# Editing an antibody against a cupin domain protein

The target is an (S)-ureidoglycine aminohydrolase cupin domain-containing protein from Alphaproteobacteria.

Target sequence: MVGEPKHRTWNVEDDGEGTYAGLWESTPGEWRIEYDEWEFCHIISGEGTVTHDDGTTLRYGPGDAFVLRPGFRGTWRVDLTTRKHYVIRT

Starting antibody Fv, numbered sequentially along each chain: VH: QVQLLESGGKLVKPGGSLRLSCAASGFTNKAPDTIWIRQAPGKGLEWISYIDVIHKYVIYADSLMGRFTISRDNAKNSLYLQMNSLRTEDTAVYYCARTESLIDPSGKFFNYLGHWGQGTLVTVSS VL: DIVMTQSPLSLPVTPGEPASISCRSSQSLLDSDGDDELEWYLQKPGQSPQLLIYLASNRASGVPDRFSGSGSGTDFTLKISRVEAEDAGVYYCMQDSWNIGTFGGGTKVEIK

Structure prediction before any mutation:
Amino acid sequence: MVGEPKHRTWNVEDDGEGTYAGLWESTPGEWRIEYDEWEFCHIISGEGTVTHDDGTTLRYGPGDAFVLRPGFRGTWRVDLTTRKHYVIRT
Amino acid sequence: QVQLLESGGKLVKPGGSLRLSCAASGFTNKAPDTIWIRQAPGKGLEWISYIDVIHKYVIYADSLMGRFTISRDNAKNSLYLQMNSLRTEDTAVYYCARTESLIDPSGKFFNYLGHWGQGTLVTVSS
Amino acid sequence: DIVMTQSPLSLPVTPGEPASISCRSSQSLLDSDGDDELEWYLQKPGQSPQLLIYLASNRASGVPDRFSGSGSGTDFTLKISRVEAEDAGVYYCMQDSWNIGTFGGGTKVEIK
């Protein structure tokens, strides 16, 4: 991991069946992500890059939306403090 | 009706180990998020660890110096605190608590310690 | 490593009179939204702590309006306009910036 990113979460939905939704925030840094869940991300603010292990890269900024699917393995890099809405299905 | 119940507190000699349990019941989901807080006799509250089950993120207070480990058993709906290399200053009532996230009427997100167990006493003494 | 300092440590109060409790943090608690990540809890004798105030100044649901929080940045105050017998207990401020919690040392409010 690069840097000392700090994370915080406000999870406001939990249906008891693996659905979560809320607000998430991270300061700059880079860490490995390994998804066994489905996640919709809507970026509110910040900039960064999500990179798959195969080298495919998604750079994001404010207003962007994307989905991370089960089996995704790679890294999340935050360049400017990132805040997102999320919906997660496990 | 949601409930958190700690167990496992007892008398232990310095240098020993002890595992505390936090059992949750009455929650609508099967994976409640919990934290550990302790209170030494006659002293204030001390936050010691937090787990974000959704993002697989765990934090410990630096004062623990890596001696405690939080873990979770989803099948039993239970949270554990493994305490190693215990010292006399670890003597305390240990609470498990759950962080709740809400949106207030003005639309602001906030977190708070909304559910607390009754606590379990750990005494570390020779 | 945010340090939270409360004063006074003990506060004897006559019923019906006001009470004021101070909390100071070693670092600003303002977040990027302009909100202070500061909470107040009351631990009544023999009970677990209960939330009184969130984001420095907002009363939690069911908390009487005699409780008010104020302050910003590093200096915060909890006020009770007219203390009642059920207000006895230990009051704690807590910061929870980035899910890393720190409690103040507590203020014991005693009814005289």

All structures and binding effects described here are computed predictions, not measurements.

## Trial 1: H:Phe109→Tyr and L:Ser97→Leu

The prefixes H: and L: mark the antibody's heavy and light chains; target residues have none. H:Phe109, in CDR-H3, rests against Trp10, Val12 and Leu23, while L:Ser97, in CDR-L3, has no stable contact.

With both edited, computed binding is essentially unchanged, and the starting design remains the current lead. The tyrosine keeps the packing and adds a hydrogen bond to His85, the leucine only grazes Arg8, and L:Asn99 loses contact with that arginine. Gains and losses may cancel.

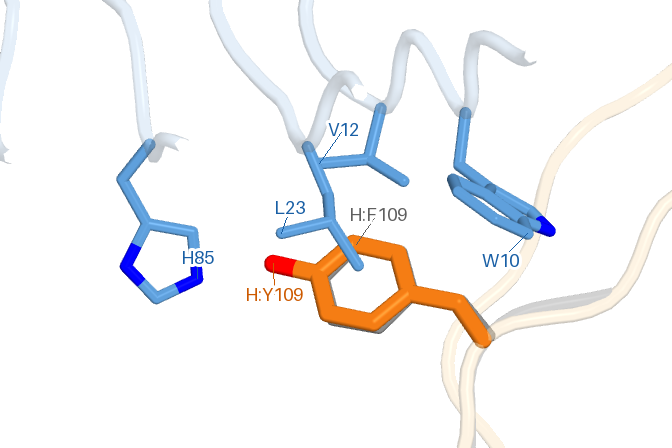
H:Phe109→Tyr beside Trp10, Val12, Leu23 and His85, with the old side chain gray, the new one orange and target residues blue. Dashes in these pictures mark polar contacts in a single prediction; some don't hold up in repeat predictions, and the text doesn't count them.

## Trial 2: L:Glu37→Tyr

In CDR-L1, L:Glu37 forms a salt bridge with Arg8. With tyrosine in its place, predicted affinity rises, and this becomes the current lead.

The salt bridge is gone, but the new ring lies against Trp10. Covering that large aromatic side chain is probably worth more than a second ion pair to Arg8, which already has L:Asp31 as a partner.

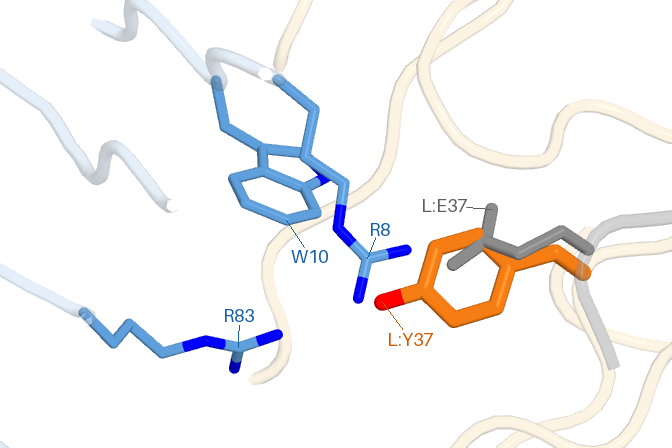
L:Glu37→Tyr with Arg8, Trp10 and Arg83.

## Trial 3: L:Asn99→Ser

L:Asn99, in CDR-L3, touches Arg8 and hydrogen-bonds to the Thr9 backbone. The serine version is predicted to bind better and is carried forward.

Serine bonds to the backbone of His7 instead, and two more hydrogen bonds appear, from the H:Ala31 backbone to Asp14 and from the L:Ser97 backbone to Arg8. The shorter side chain may let CDR-L3 settle more comfortably against the target strand.

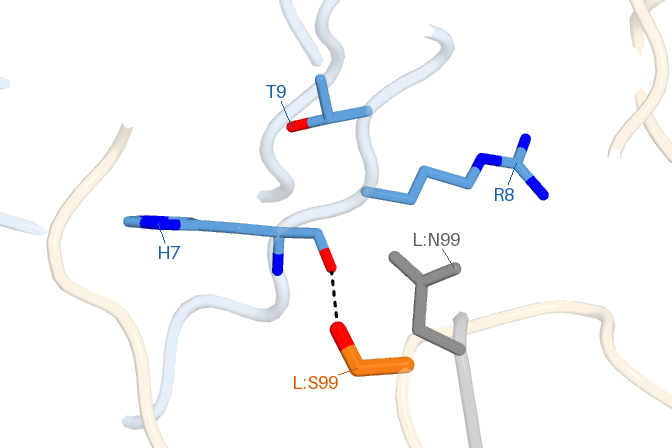
L:Asn99→Ser alongside His7, Arg8 and Thr9.

## Trial 4: H:Ile54→Leu

H:Ile54, in CDR-H2, sits against Asn11 and Tyr20. Swapping it for its isomer leaves predicted affinity about level, so the edit is dropped.

Leucine keeps Tyr20 but trades Asn11 for Tyr86 and Ile88, apparently an even exchange.

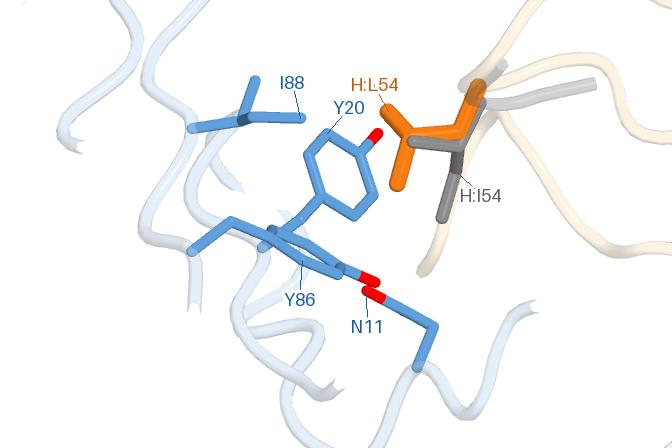
H:Ile54→Leu among Asn11, Tyr20, Tyr86 and Ile88.

## Trial 5: H:Asp33→Gln and H:Ser101→Ala

H:Asp33, in CDR-H1, hardly reaches Thr9. H:Ser101, in CDR-H3, contacts Trp10 and Asn11 and hydrogen-bonds to the latter's backbone. Computed binding goes up, and both edits join the current lead.

The longer, neutral glutamine bonds to the Thr9 backbone, while alanine keeps serine's packing without its hydrogen bond. Nearby, H:Pro32 gains contact with Tyr20, H:Ile54 with Tyr86 and H:Lys56 with the Glu34 backbone, although CDR-H1 loses some contacts with Asp14 and Gly16. Reaching the strand backbone plausibly helps, but neither edit can be credited alone.

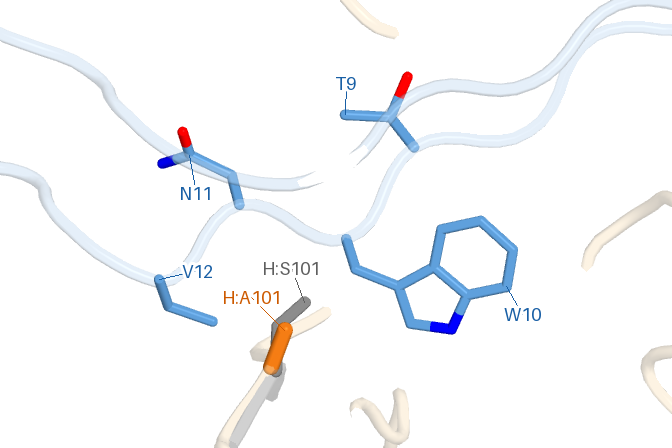
H:Ser101→Ala with Thr9, Trp10, Asn11 and Val12.

## Trial 6: H:Asp104→Asn

This edit removes a negative charge from a CDR-H3 residue that has no lasting target contact. Computed binding holds steady, and the aspartate stays.

Asparagine finds no partner either, which likely explains the indifference.

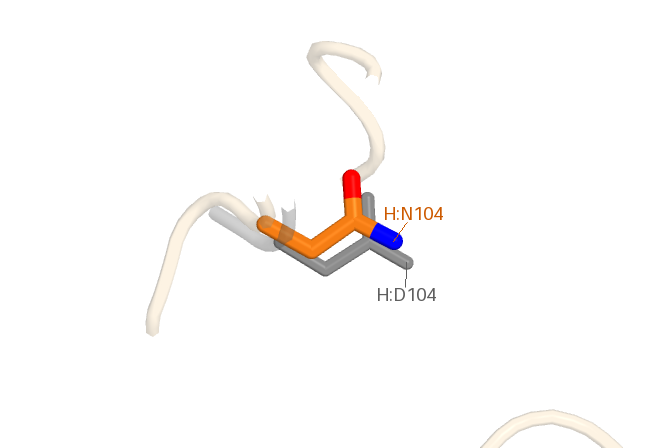
H:Asp104→Asn, with no target residue near enough to draw.

## Trial 7: H:His55→Arg and H:Lys56→Asn

In CDR-H2, H:His55 hydrogen-bonds to Thr9 and nestles against it, Trp24 and Tyr86. H:Lys56 forms a salt bridge with Glu37 and bonds to the Glu34 backbone. The edited design is predicted to bind about as well as the current lead and is set aside.

Arginine retains Trp24 and gains a salt bridge to Glu39, but lies near the positively charged Lys84. Asparagine makes no stable contact. The new ion pair may just offset the repulsion and lost bonds.

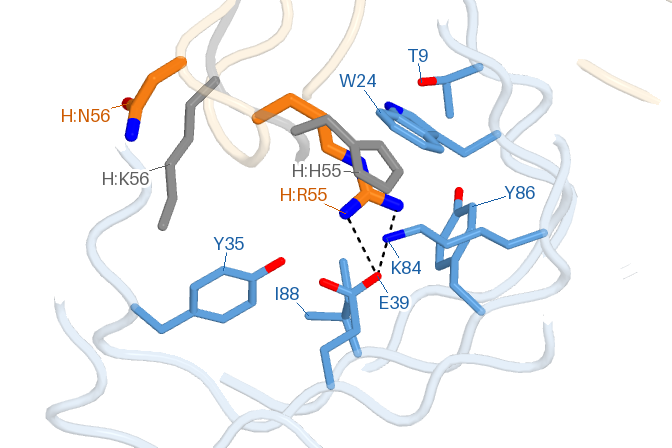
H:His55→Arg and H:Lys56→Asn near Thr9, Trp24, Glu39, Lys84 and Tyr86.

## Trial 8: H:Ile103→Tyr

H:Ile103, in CDR-H3, leans on Val12. Tyrosine here is expected to reduce affinity, so isoleucine is retained.

The ring makes no steady contact, and the links from H:Phe109 to Gly22 and from L:Ser97 to Arg8 also disappear. A compact aliphatic side chain seems to fit this small hydrophobic spot better than a long aromatic one.

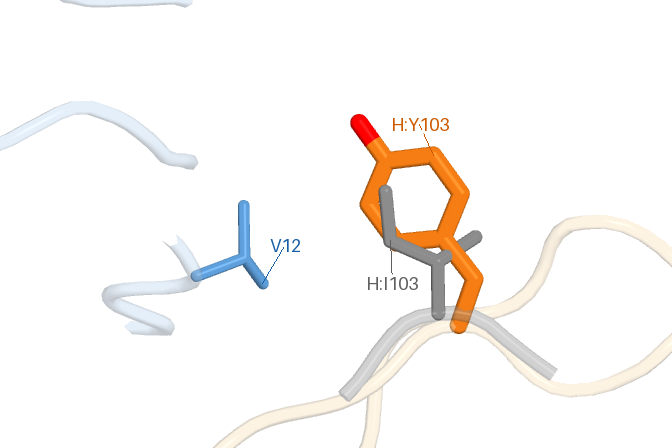
H:Ile103→Tyr and target residue Val12.

## Trial 9: H:Arg98→Ala

At the base of CDR-H3, H:Arg98 only brushes Asp14. Trimming it to alanine makes little difference to predicted affinity, and the current lead stands.

Alanine has no regular contact, while one backbone hydrogen bond is gained elsewhere and another lost. Despite their opposite charges, the arginine and Asp14 probably contribute little as a pair.

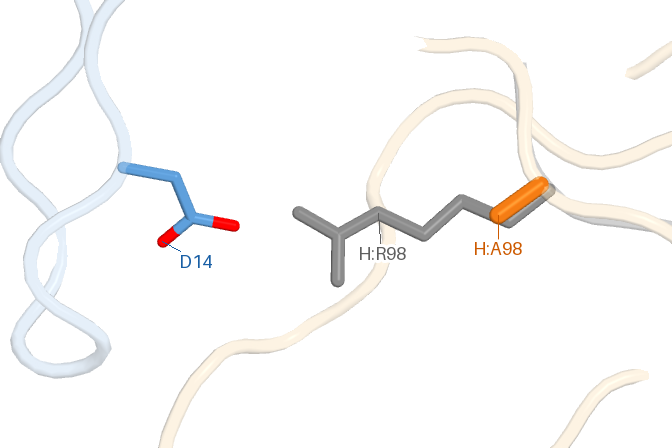
H:Arg98→Ala and target residue Asp14.

## Trial 10: H:Ser106→Asn

H:Ser106, also in CDR-H3, has no consistent partner on the target. With asparagine, computed binding stays about the same, and the edit is not kept.

The new side chain also fails to engage the target, so this polar swap appears to fall outside the interface.

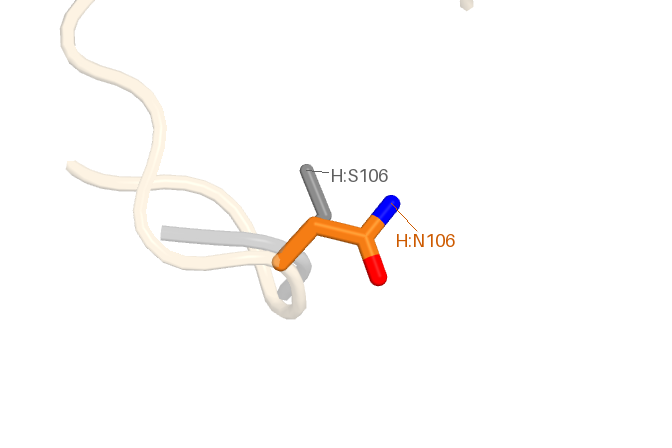
H:Ser106→Asn, with no target residue close enough to show.

## Trial 11: L:Tyr37→His

This edit puts a smaller, more polar ring where L:Tyr37 meets Trp10. Predicted affinity falls, and tyrosine stays.

Histidine leaves Trp10 to touch and hydrogen-bond with Arg8, and L:Asp31 loses its salt bridge to that arginine. Both glutamate and histidine engage Arg8 from here, and both trail tyrosine, suggesting that the position is best spent on Trp10.

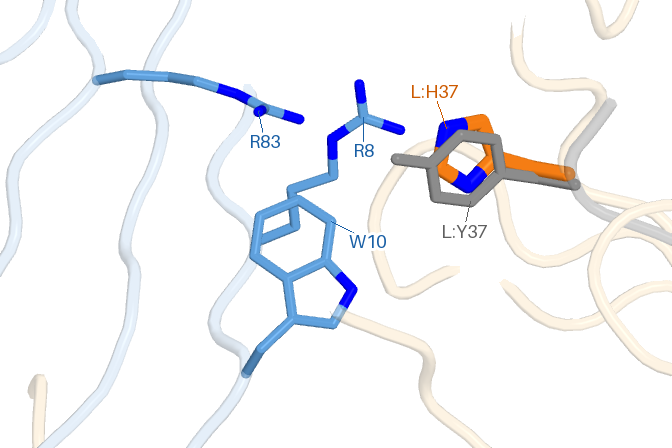
L:Tyr37→His with Arg8, Trp10 and Arg83.

## Trial 12: H:Lys56→Arg, H:Phe110→Leu and L:Asp31→Tyr

H:Lys56 holds Glu37 and the Glu34 backbone, H:Phe110 in CDR-H3 skims Trp10, and L:Asp31 in CDR-L1 pairs with Arg8. Computed binding goes down sharply, and all three edits are discarded.

Arginine reproduces lysine's bonds and leucine still skims Trp10, but tyrosine scarcely reaches Arg8. Contacts from other residues to Arg8, Thr9 and Tyr86 also vanish. The lost salt bridge is the likeliest cause, though this trial does not isolate it.

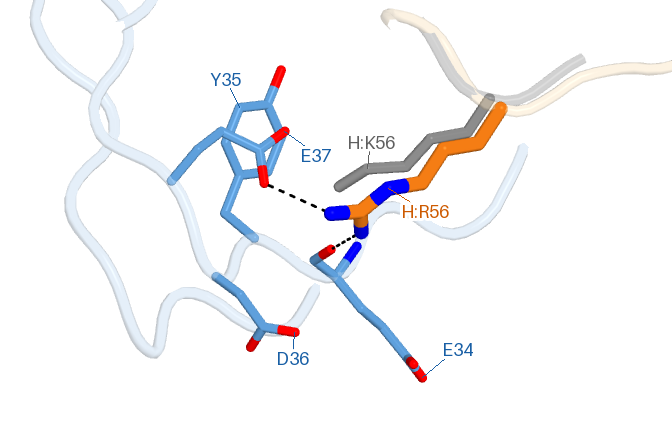
H:Lys56→Arg beside Glu34, Tyr35, Asp36 and Glu37.

## Trial 13: H:Lys56→Ile and H:Phe109→Leu

H:Lys56 bonds to Glu34 and Glu37, while H:Phe109 covers Trp10, Val12, Gly22 and Leu23. With both replaced, the design is predicted to bind worse and is not adopted.

Isoleucine loses both polar interactions, and leucine reaches only Trp10 and Leu23. H:His55 shifts toward Glu39, and both it and H:Tyr57 lose hydrogen bonds to Thr9. Losing the lysine is tolerated in trial 7, which hints that the smaller hydrophobic footprint matters, but that trial has a potentially compensating salt bridge.

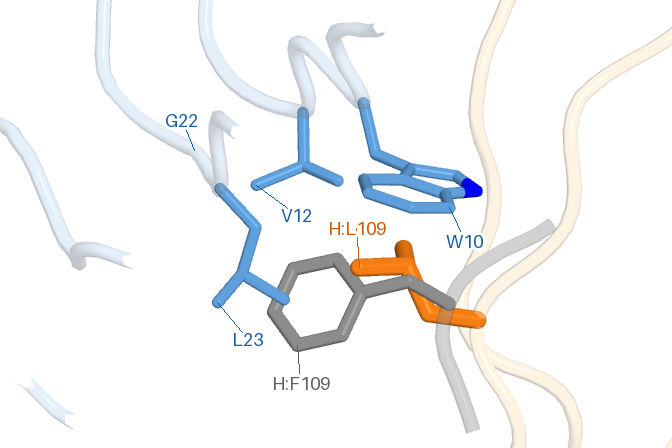
H:Phe109→Leu with Trp10, Val12, Gly22 and Leu23.

## Trial 14: H:His55→Lys and L:Trp98→Tyr

H:His55 sits among Thr9, Trp24 and Tyr86. L:Trp98, in CDR-L3, spans Lys6, His7, Arg8, Glu25 and Thr27. Together, the edits are expected to reduce affinity, so the current lead is unchanged.

Lysine finds no steady partner. Tyrosine hydrogen-bonds to Glu25 and still touches Lys6, Arg8 and Thr27, but gives up His7. Either the lost histidine contacts or the smaller aromatic surface could be responsible.

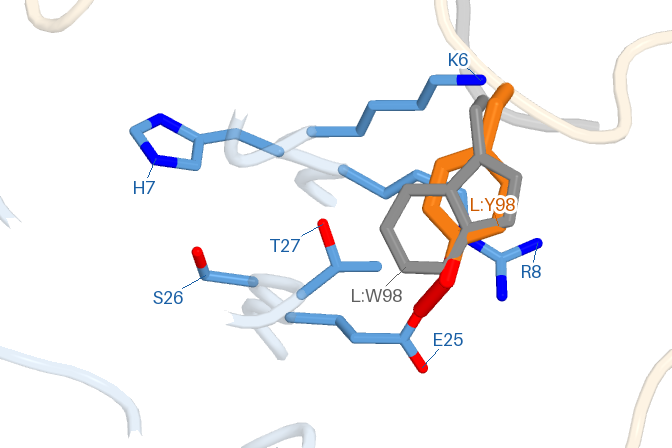
L:Trp98→Tyr near Lys6, His7, Arg8, Glu25 and Thr27.

## Trial 15: L:Asp33→Tyr

L:Asp33, in CDR-L1, makes a salt bridge with Arg83. Predicted affinity hardly moves with tyrosine, and the aspartate remains.

The ring lies against Arg83 and its hydroxyl bonds to Ser45, while L:Asp31 picks up a salt bridge to Arg83. These gains may balance the missing charge and the hydrogen bonds lost between H:Tyr57 and Thr9.

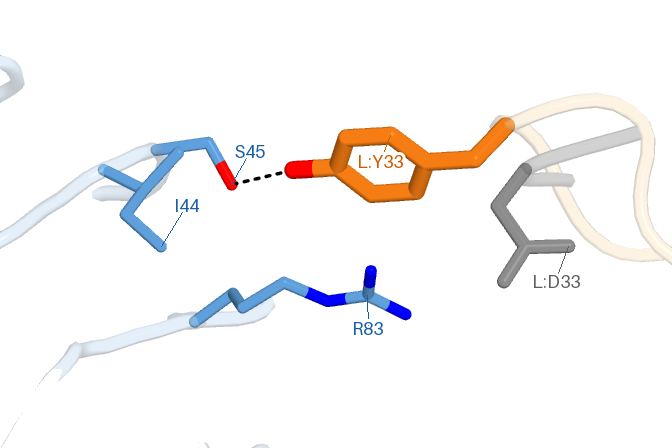
L:Asp33→Tyr with Ile44, Ser45 and Arg83.

## Trial 16: H:Thr28→Lys, H:Ala31→Gly and H:Tyr57→Trp

In CDR-H1, H:Thr28 shares a backbone hydrogen bond with Gly16, and H:Ala31 has no stable contact. H:Tyr57, in CDR-H2, touches His7 and bonds to both the side chain and backbone of Thr9. The combination is expected to enhance affinity and becomes the current lead.

Tryptophan gives up the Thr9 bonds but spreads across Pro5, His7 and Trp31. H:Lys28 only grazes Asp15 and Gly16, while the backbones of H:Gly31 and H:Lys30 bond to Asp14. Broader aromatic packing and glycine's backbone freedom may both help, though their shares cannot be separated.

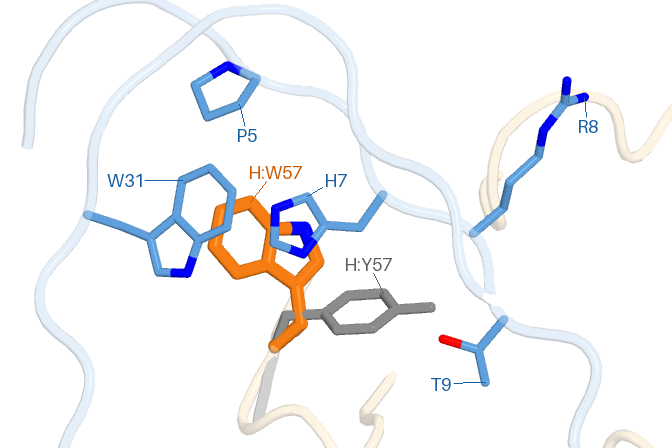
H:Tyr57→Trp among Pro5, His7, Arg8, Thr9 and Trp31.

## The final design

The design from trial 16 is the best overall and is predicted to bind far better than the start. It carries H:Thr28→Lys, H:Ala31→Gly, H:Asp33→Gln, H:Tyr57→Trp, H:Ser101→Ala, L:Glu37→Tyr and L:Asn99→Ser.

Final sequence: VH: QVQLLESGGKLVKPGGSLRLSCAASGFKNKGPQTIWIRQAPGKGLEWISYIDVIHKWVIYADSLMGRFTISRDNAKNSLYLQMNSLRTEDTAVYYCARTEALIDPSGKFFNYLGHWGQGTLVTVSS VL: DIVMTQSPLSLPVTPGEPASISCRSSQSLLDSDGDDYLEWYLQKPGQSPQLLIYLASNRASGVPDRFSGSGSGTDFTLKISRVEAEDAGVYYCMQDSWSIGTFGGGTKVEIK

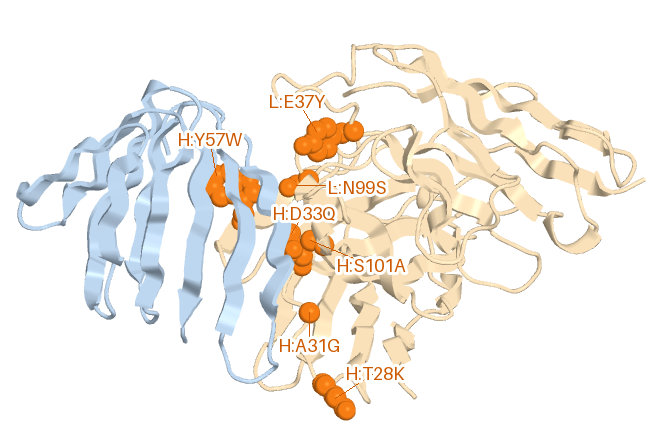
The final complex, with the target pale blue, the binder pale orange and side chains that differ from the start as orange spheres.

## What this target wants from a binder

The predictions favor a binder that follows the strand from His7 to Val12, covering its side chains and hydrogen-bonding to its backbone. The clearest evidence, from single edits, supports tyrosine at L:37 against Trp10, a compact aliphatic residue at H:103 against Val12, and a small polar serine at L:99 beside His7.

Combined edits more tentatively favor broad aromatics at H:57, H:109 and L:98, glutamine at H:33, and small residues at H:31 and H:101. They also point to keeping an acid at L:31 for Arg8, whereas the salt bridges from L:33 and H:56 seem replaceable when other contacts compensate. Histidine at H:55 supplies both a hydrogen bond and ring packing.

The models argue against a bulky ring at H:103, trading Trp10 packing for another bond to Arg8, and probably also removing the L:31 charge or shrinking the aromatic contacts. Edits at positions with little or no target contact, such as H:98, H:104 and H:106, bring no predicted gain on their own.